# Fitting a helical minibinder to YjcQ

The surface to be covered on YjcQ, a protein from *Streptococcus salivarius*, was largely helical, with aromatic and aliphatic side chains bordered by acidic loops. A 75-residue minibinder lay across it, its second helix making most of the contacts and its first and third supplying the rest.

Target sequence: MAKDDYFVILYEIMKYLYSCLKQGKNVEVDQLTAEYFEIPERYWKYIMYNLINDGYVTGAFARKTKSGIAIIDLDSIQITPQGIQYYFDNNFLQSEDSVDPLLINKIKEVFKWK

Starting binder sequence: MSMLELLRKMKKLLKSMMENGASKREIKAFFHFYAEVFNEFLPEYLKTEETEEDREALELFHEIAPLFLEAARQV

A model of the two together, with the target as the first chain:
């Protein structure tokens, strides 16, 4: 999966936040920005909006401003129990370990995917 | 096949796999295909003004994602 894949970015965010929680460390916002992940701001806001609205993180908010949606209080962000579960489930699913390319190709044939 | 038709078929197949006790390897392989489809869709969605059809497709993507998580938890 590419480094800018939606599920890869989600995983990296959740991994970092869970690490901060386990170690009792403050979140460094510079490791959570669109710039850090080298992705467009609109894509980053979409990711963060989903994380907040699905309840995988808390402490940060999405708020309407004159220039569009803003992510507020990012330095107070914390992973939730639901986010921890998502992190572990996503780790299994997205992992390249035990990926069977023959199974993927069979599935692609069912959907006529190139 | 339209994106909506593809996603509806994908949801139906995933539910069938869960019902019939598909292996974790089969679920993971299907997730990798699902992720590939999503990553081709999402950049184009974010570049353009939202249409009703595109919004409906995005809703289906997010409806399917938790089904994959549920399927992965089957012991």
């Amino acid at each position: 999966m590419a480094k800018d894949d939606y599920f890869v970015i989600l995983y990296e965010i959740m991994k970092y936040l869970y690490s901060c929680l386990k170690q009792g460390k403050n979140v460094e916002v510079d490791q959570l920005t669109a710039e850090y992940f080298e992705i467009p701001e609109r894509y980053w806001k979409y990711i963060m909006y989903n994380l907040i609205n699905d309840g995988y993180v808390t402490g940060a908010f999405a708020r309407k401003t004159k220039s569009g949606i803003a992510i507020i209080d990012l330095d107070s962000i914390q992973i939730t129990p639901q986010g921890i579960q998502y992190y572990f489930d996503n780790n299994f699913l997205q992992s390249e370990d035990s990926v069977d390319p023959l199974l993927i190709n069979k599935i692609k044939e069912v959907f006529k995917w190139k | 096949m339209s994106m909506l038709e593809l996603l509806r078929k994908m949801k139906k197949l995933l539910k069938s796999m869960m019902e019939n006790g598909a292996s974790k390897r089969e679920i993971k392989a299907f997730f990798h295909f699902y992720a590939e489809v999503f990553n081709e869709f999402l950049p184009e969605y974010l570049k353009t003004e939202e249409t009703e059809e595109d919004r409906e497709a995005l809703e289906l993507f997010h409806e399917i994602a938790p089904l994959f998580l549920e399927a992965a938890r089957q012991v």

All structures and binding effects described here were predicted by computer, and none was measured. Each mutant was made from, and compared with, the best design so far.

## Mutant 1

We began with p.Lys9Arg + p.Phe30Leu + p.Tyr34Phe, which came out ahead in the prediction. On helix 1, arginine kept lysine's contacts with target Phe111 and the Val110 backbone. On helix 2, Leu30 retained target Ile107 but lost Phe111, while Phe34 stayed against target Phe7. No single substitution could be credited, and all three were carried forward.

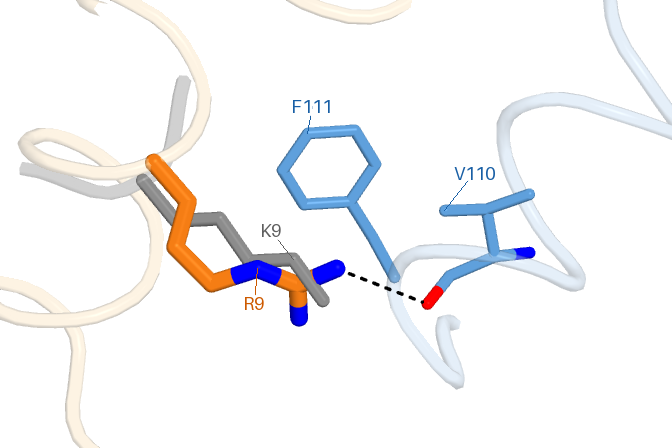
p.Lys9Arg beside target Val110 and Phe111, with the old side chain gray, the new one orange and target residues blue. Here and below, any dashes link polar atoms that lie close in one sampled model; some don't hold up in repeat predictions, and the text doesn't count them.

## Mutant 2

With p.Leu42Phe, predicted affinity was much lower. This helix 2 position still touched target Tyr43 and Tyr46, but nearby binder Phe38 lost target Phe7. The larger, stiffer ring may have shifted the helix against the tyrosines.

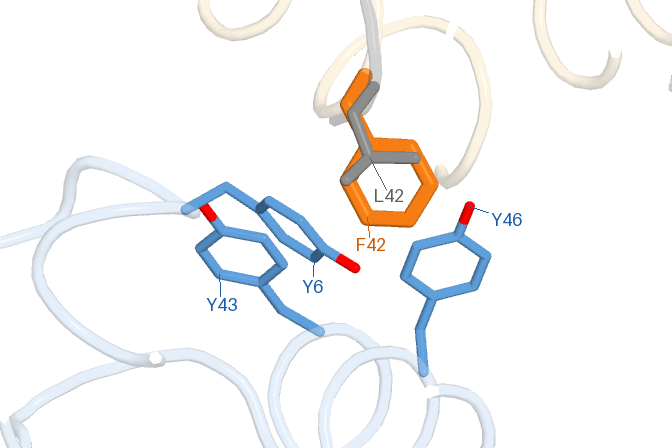
p.Leu42Phe among target Tyr6, Tyr43 and Tyr46.

## Mutant 3

The combination p.Glu36Asp + p.Val37Ile + p.Leu69Phe was computed to be unfavorable. On helix 2, the shorter Asp36 lost a salt bridge to target Lys108 and a hydrogen bond to Trp113, and sat near the like charge of target Asp5. Ile37 still met Trp113, while Phe69 on helix 3 added target Phe7, Asn90 and Leu93. Shortening the acid was a plausible cause, though not tested alone.

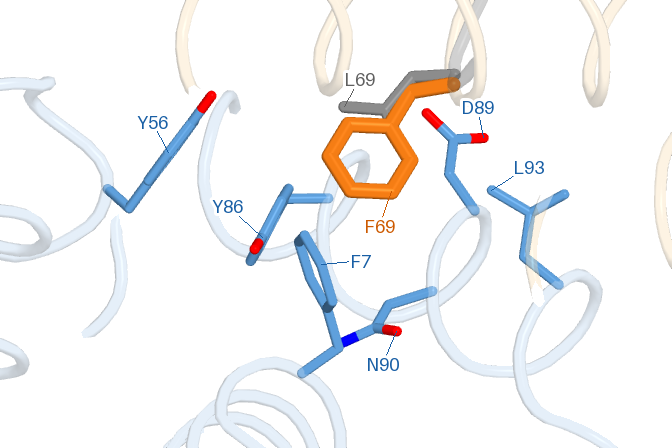
p.Leu69Phe with target Phe7, Tyr86, Asp89, Asn90 and Leu93.

## Mutant 4

Predicted binding was reduced by p.Leu42Met. Methionine kept target Tyr46 but let go of Tyr43. Taken with the phenylalanine result, this suggested that compact, branched leucine suited the tyrosine pair better than either a ring or a flexible chain.

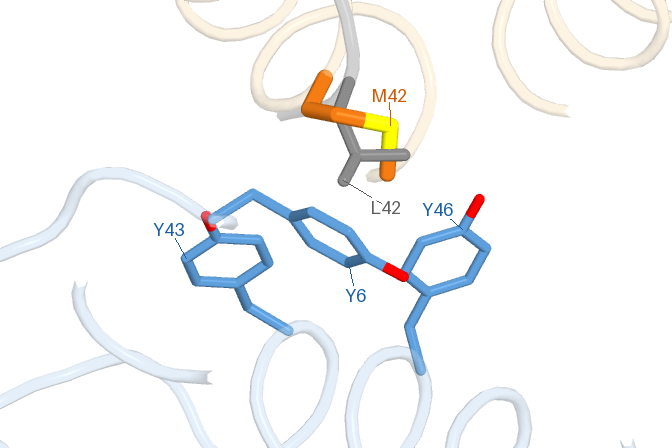
p.Leu42Met near target Tyr6, Tyr43 and Tyr46.

## Mutant 5

Further along helix 2, p.Leu46Val came out behind in the prediction. The backbone hydrogen bond to target Arg42 survived, but packing against Tyr43 and Tyr46 disappeared. Valine, one carbon smaller, probably could not reach those rings.

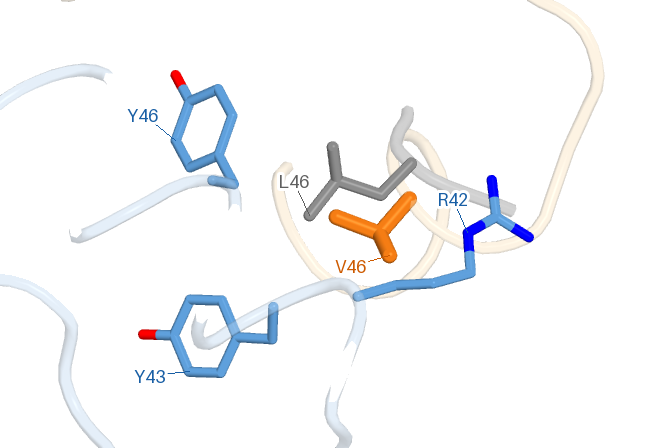
p.Leu46Val beside target Arg42, Tyr43 and Tyr46.

## Mutant 6

For p.Glu26Tyr + p.His32Ile + p.Leu42Glu, predicted affinity was far lower. All three lay on helix 2, where Glu26 had touched target Leu103, His32 had hydrogen-bonded to the target backbone at Leu93 and Ser95, and Leu42 had met the tyrosine pair. The mutant could not be placed reliably on the target, so its contacts, and each substitution's share of the loss, remained unknown.

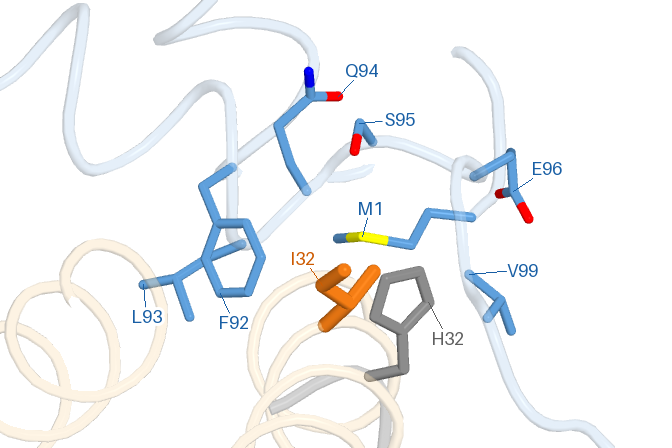
p.His32Ile laid onto the earlier design's pose, near target Met1, Leu93 and Ser95.

## Mutant 7

Predicted binding was essentially unchanged by p.Phe33Leu. From the middle of helix 2, leucine reached the same target residues, Ile107, Lys108, Phe111 and Trp113, so an aromatic ring seemed dispensable. With no clear gain, Phe33 stayed.

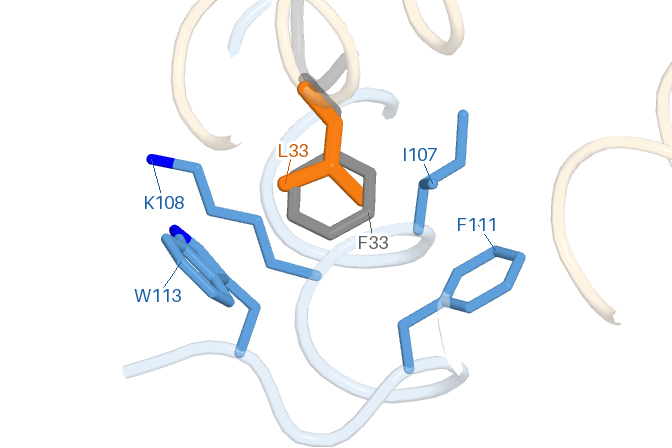
p.Phe33Leu among target Ile107, Lys108, Phe111 and Trp113.

## Mutant 8

Next, p.Arg25Lys came out about level in the prediction. Early in helix 2, arginine had rested against target Asp100, whereas lysine only grazed Ser98 and Leu103. That contact apparently mattered little, at least with the positive charge preserved. Arg25 was retained.

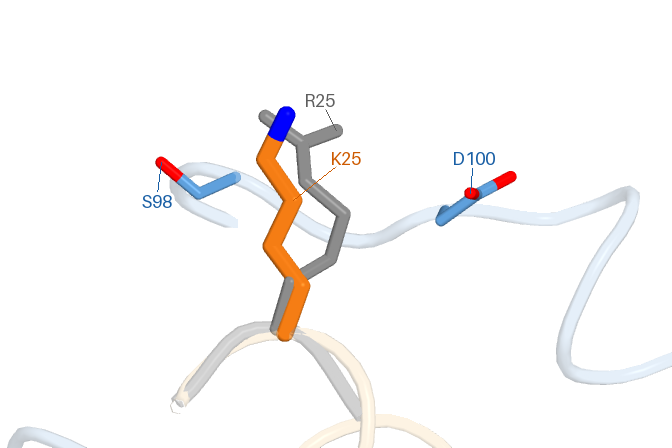
p.Arg25Lys near target Ser98 and Asp100.

## Mutant 9

The charge reversal p.Lys28Asp was computed to be strongly unfavorable. From helix 2, lysine had hydrogen-bonded to the target backbone at Phe92, Ser95 and Asp97, but aspartate engaged only Ser98. A short carboxylate cannot donate hydrogen bonds to backbone carbonyls, and this acidic loop probably repelled it as well.

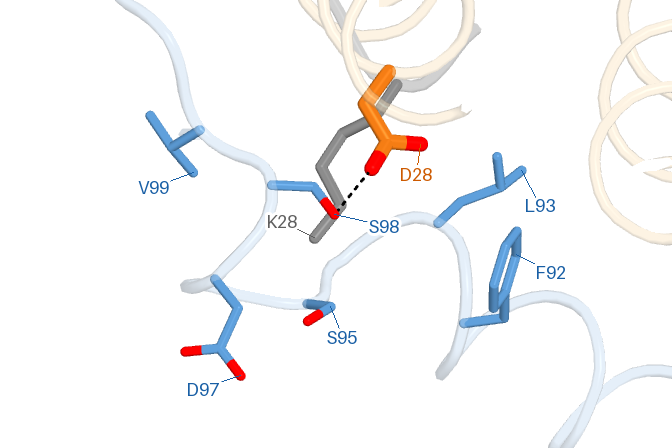
p.Lys28Asp beside target Phe92, Ser95, Asp97 and Ser98.

## Mutant 10

One helical turn along, p.His32Arg improved predicted binding. Arginine kept histidine's packing against target Met1 and Ile104, bonded to the backbone of Gln94 and Ser95 instead of Leu93 and Ser95, and added a salt bridge to target Glu96. Its reach and charge plausibly suited the acidic loop. This became the best design so far.

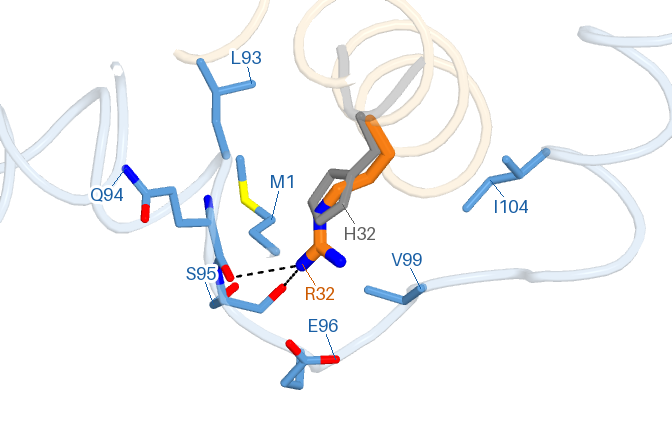
p.His32Arg with target Met1, Gln94, Ser95, Glu96 and Ile104.

## Mutant 11

On helix 3, p.Phe68Asn came out far behind in the prediction. Phenylalanine had only brushed target Leu93, and asparagine made no lasting contact, which hardly explained so large a loss. The ring may have supported the binder's own fold, since binder Lys24 and Lys28 also lost interactions with target Phe92.

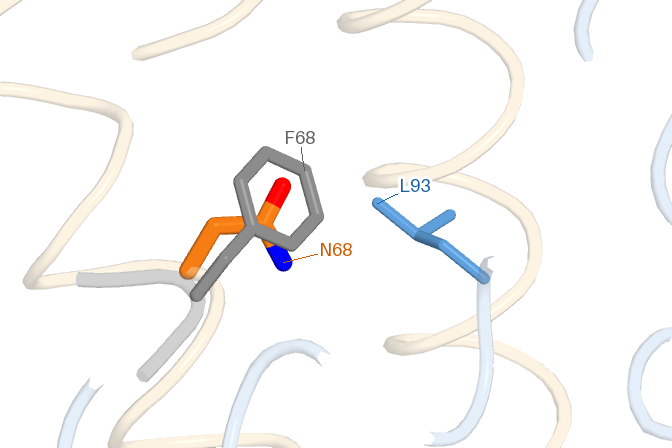
p.Phe68Asn near target Leu93.

## Mutant 12

Predicted affinity was lower with p.Phe38Met. This helix 2 position still contacted target Tyr6 and Phe7, although binder Phe31 and Arg32 lost target Met1. A flat, rigid ring perhaps fitted the aromatic patch more snugly than methionine did.

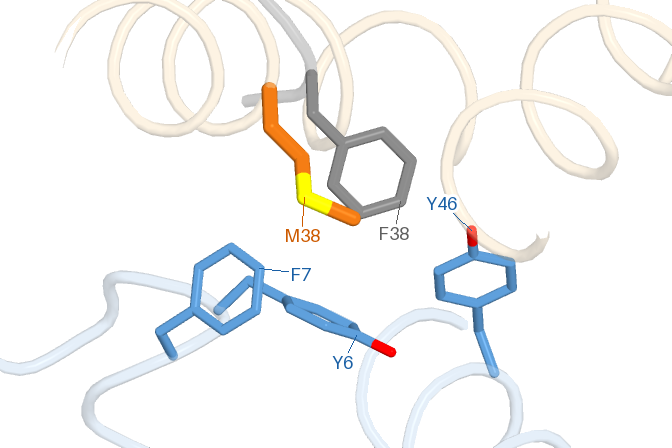
p.Phe38Met beside target Tyr6, Phe7 and Tyr46.

## Mutant 13

The substitution p.Glu26Thr greatly reduced predicted binding. Both side chains touched target Leu103, so the contacts offered no clear explanation. Threonine branches close to the backbone and may have been less comfortable in helix 2, or the lost charge may have mattered.

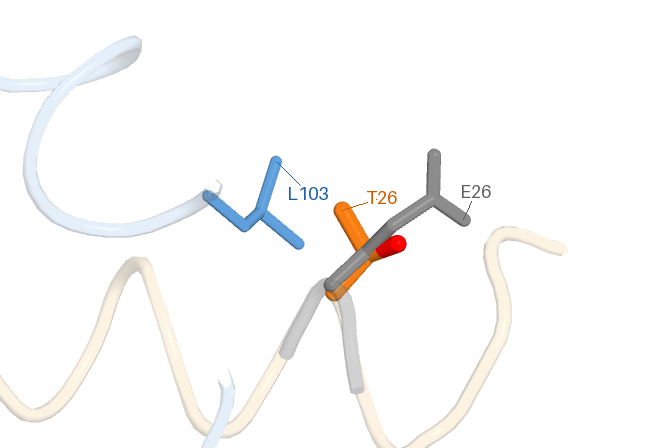
p.Glu26Thr next to target Leu103.

## Mutant 14

On helix 1, p.Leu6Phe was computed to be highly unfavorable. The ring kept target Trp113 and added Phe111, but binder Glu36 lost its hydrogen bond to Trp113, and binder Ala29 and Arg32 lost target Ile104. Extra bulk here may have disturbed the seating of helix 2.

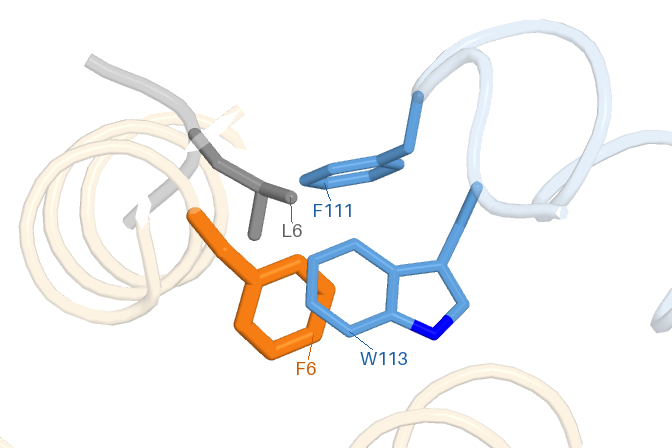
p.Leu6Phe with target Phe111 and Trp113.

## Mutant 15

With p.Leu69Ser, predicted affinity was higher. Serine gave up target Tyr86 and kept Asp89, while its helix 3 neighbors Phe68 and Arg73 gained packing against target Leu93 and Gln85, respectively. A small polar residue beside the aspartate may have let the helix settle more closely. Ser69 was carried forward.

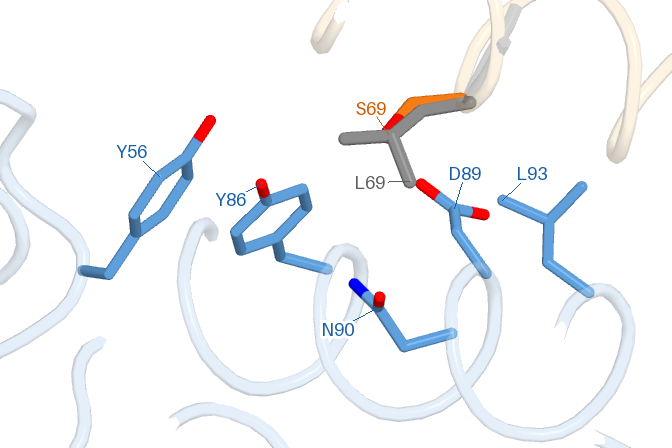
p.Leu69Ser near target Tyr86, Asp89 and Leu93.

## Mutant 16

Together, p.Arg9Lys + p.Phe34Tyr + p.Glu70Gln left predicted binding about unchanged. Lys9 kept target Phe111 and regained a hydrogen bond to the Val110 backbone, Tyr34 kept target Phe7, and position 70 on helix 3 had no stable target contact either way. The two reversions hinted that Leu30 had mattered in the first mutant, without isolating it. None of the three was adopted.

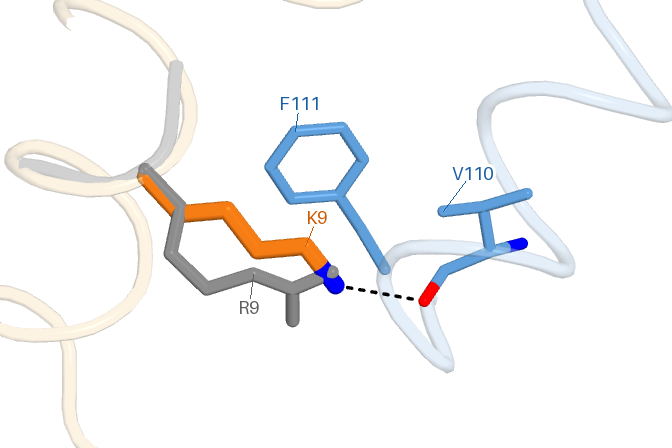
p.Arg9Lys beside target Val110 and Phe111.

## Mutant 17

Back on helix 2, p.Asn39Met was computed to be roughly neutral. Hydrogen bonds to target Asp5 and the Tyr6 backbone gave way to packing across Asp5, Tyr6 and Tyr43. The exchange seemed to balance out, and Asn39 remained.

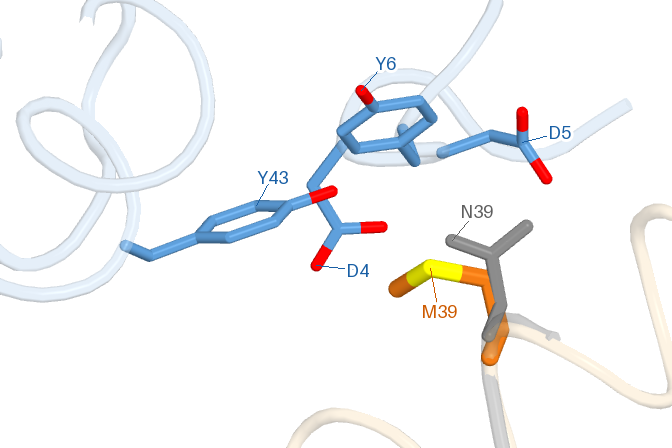
p.Asn39Met among target Asp4, Asp5, Tyr6 and Tyr43.

## Mutant 18

Predicted affinity was much the same with p.Val37Leu. Either side chain reached target Trp113 from helix 2. Binder Glu36 lost its hydrogen bond to that tryptophan while binder Arg9 gained one to the target's Val110 backbone, perhaps compensating. Val37 was kept.

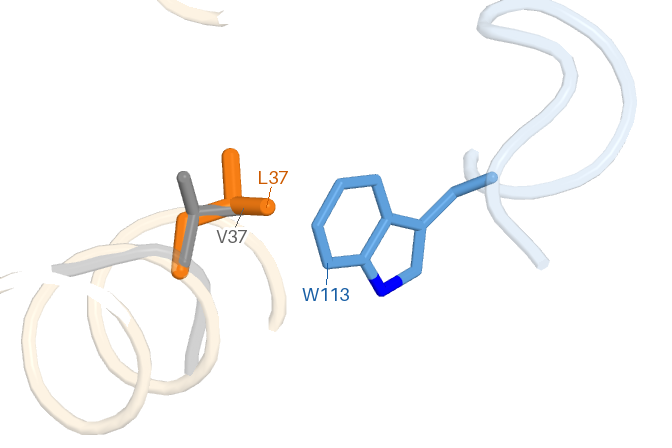
p.Val37Leu next to target Trp113.

## What the predictions favored

The best design overall was mutant 15, carrying p.Lys9Arg + p.Phe30Leu + p.His32Arg + p.Tyr34Phe + p.Leu69Ser. It came out far ahead of the start in the prediction, with a confidently modelled interface.

Final binder sequence: MSMLELLRRMKKLLKSMMENGASKREIKALFRFFAEVFNEFLPEYLKTEETEEDREALELFHEIAPLFSEAARQV

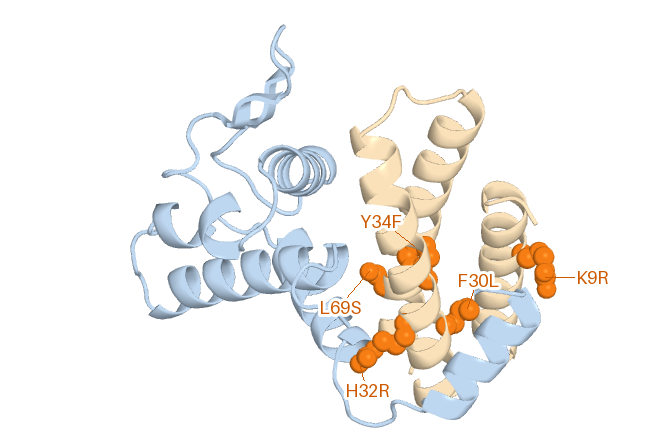
The final complex, with the target pale blue, the binder pale orange and side chains that differ from the start as orange spheres.

So what did this target want? Along its acidic loop, the predictions favored long, positive hydrogen-bond donors at binder positions 28 and 32. Their bonds to the target backbone persisted in the final model, although the Glu96 salt bridge did not. Against target Tyr6, Phe7, Tyr43 and Tyr46, they favored phenylalanine at binder position 38 and leucines at 42 and 46.

Around target Phe111 and Trp113, binder positions 33 and 37 tolerated leucine, while position 6 did better with leucine than phenylalanine. Binder Glu36 supplied an acid long enough to reach target Lys108, and a small polar residue suited binder position 69.

The changes to avoid, by these predictions, were an acid at binder position 28, phenylalanine at 6 or 42, methionine at 38 or 42, and a shorter chain at 46. Binder Glu26 and Phe68 were also best left in place, however modest their target contacts looked.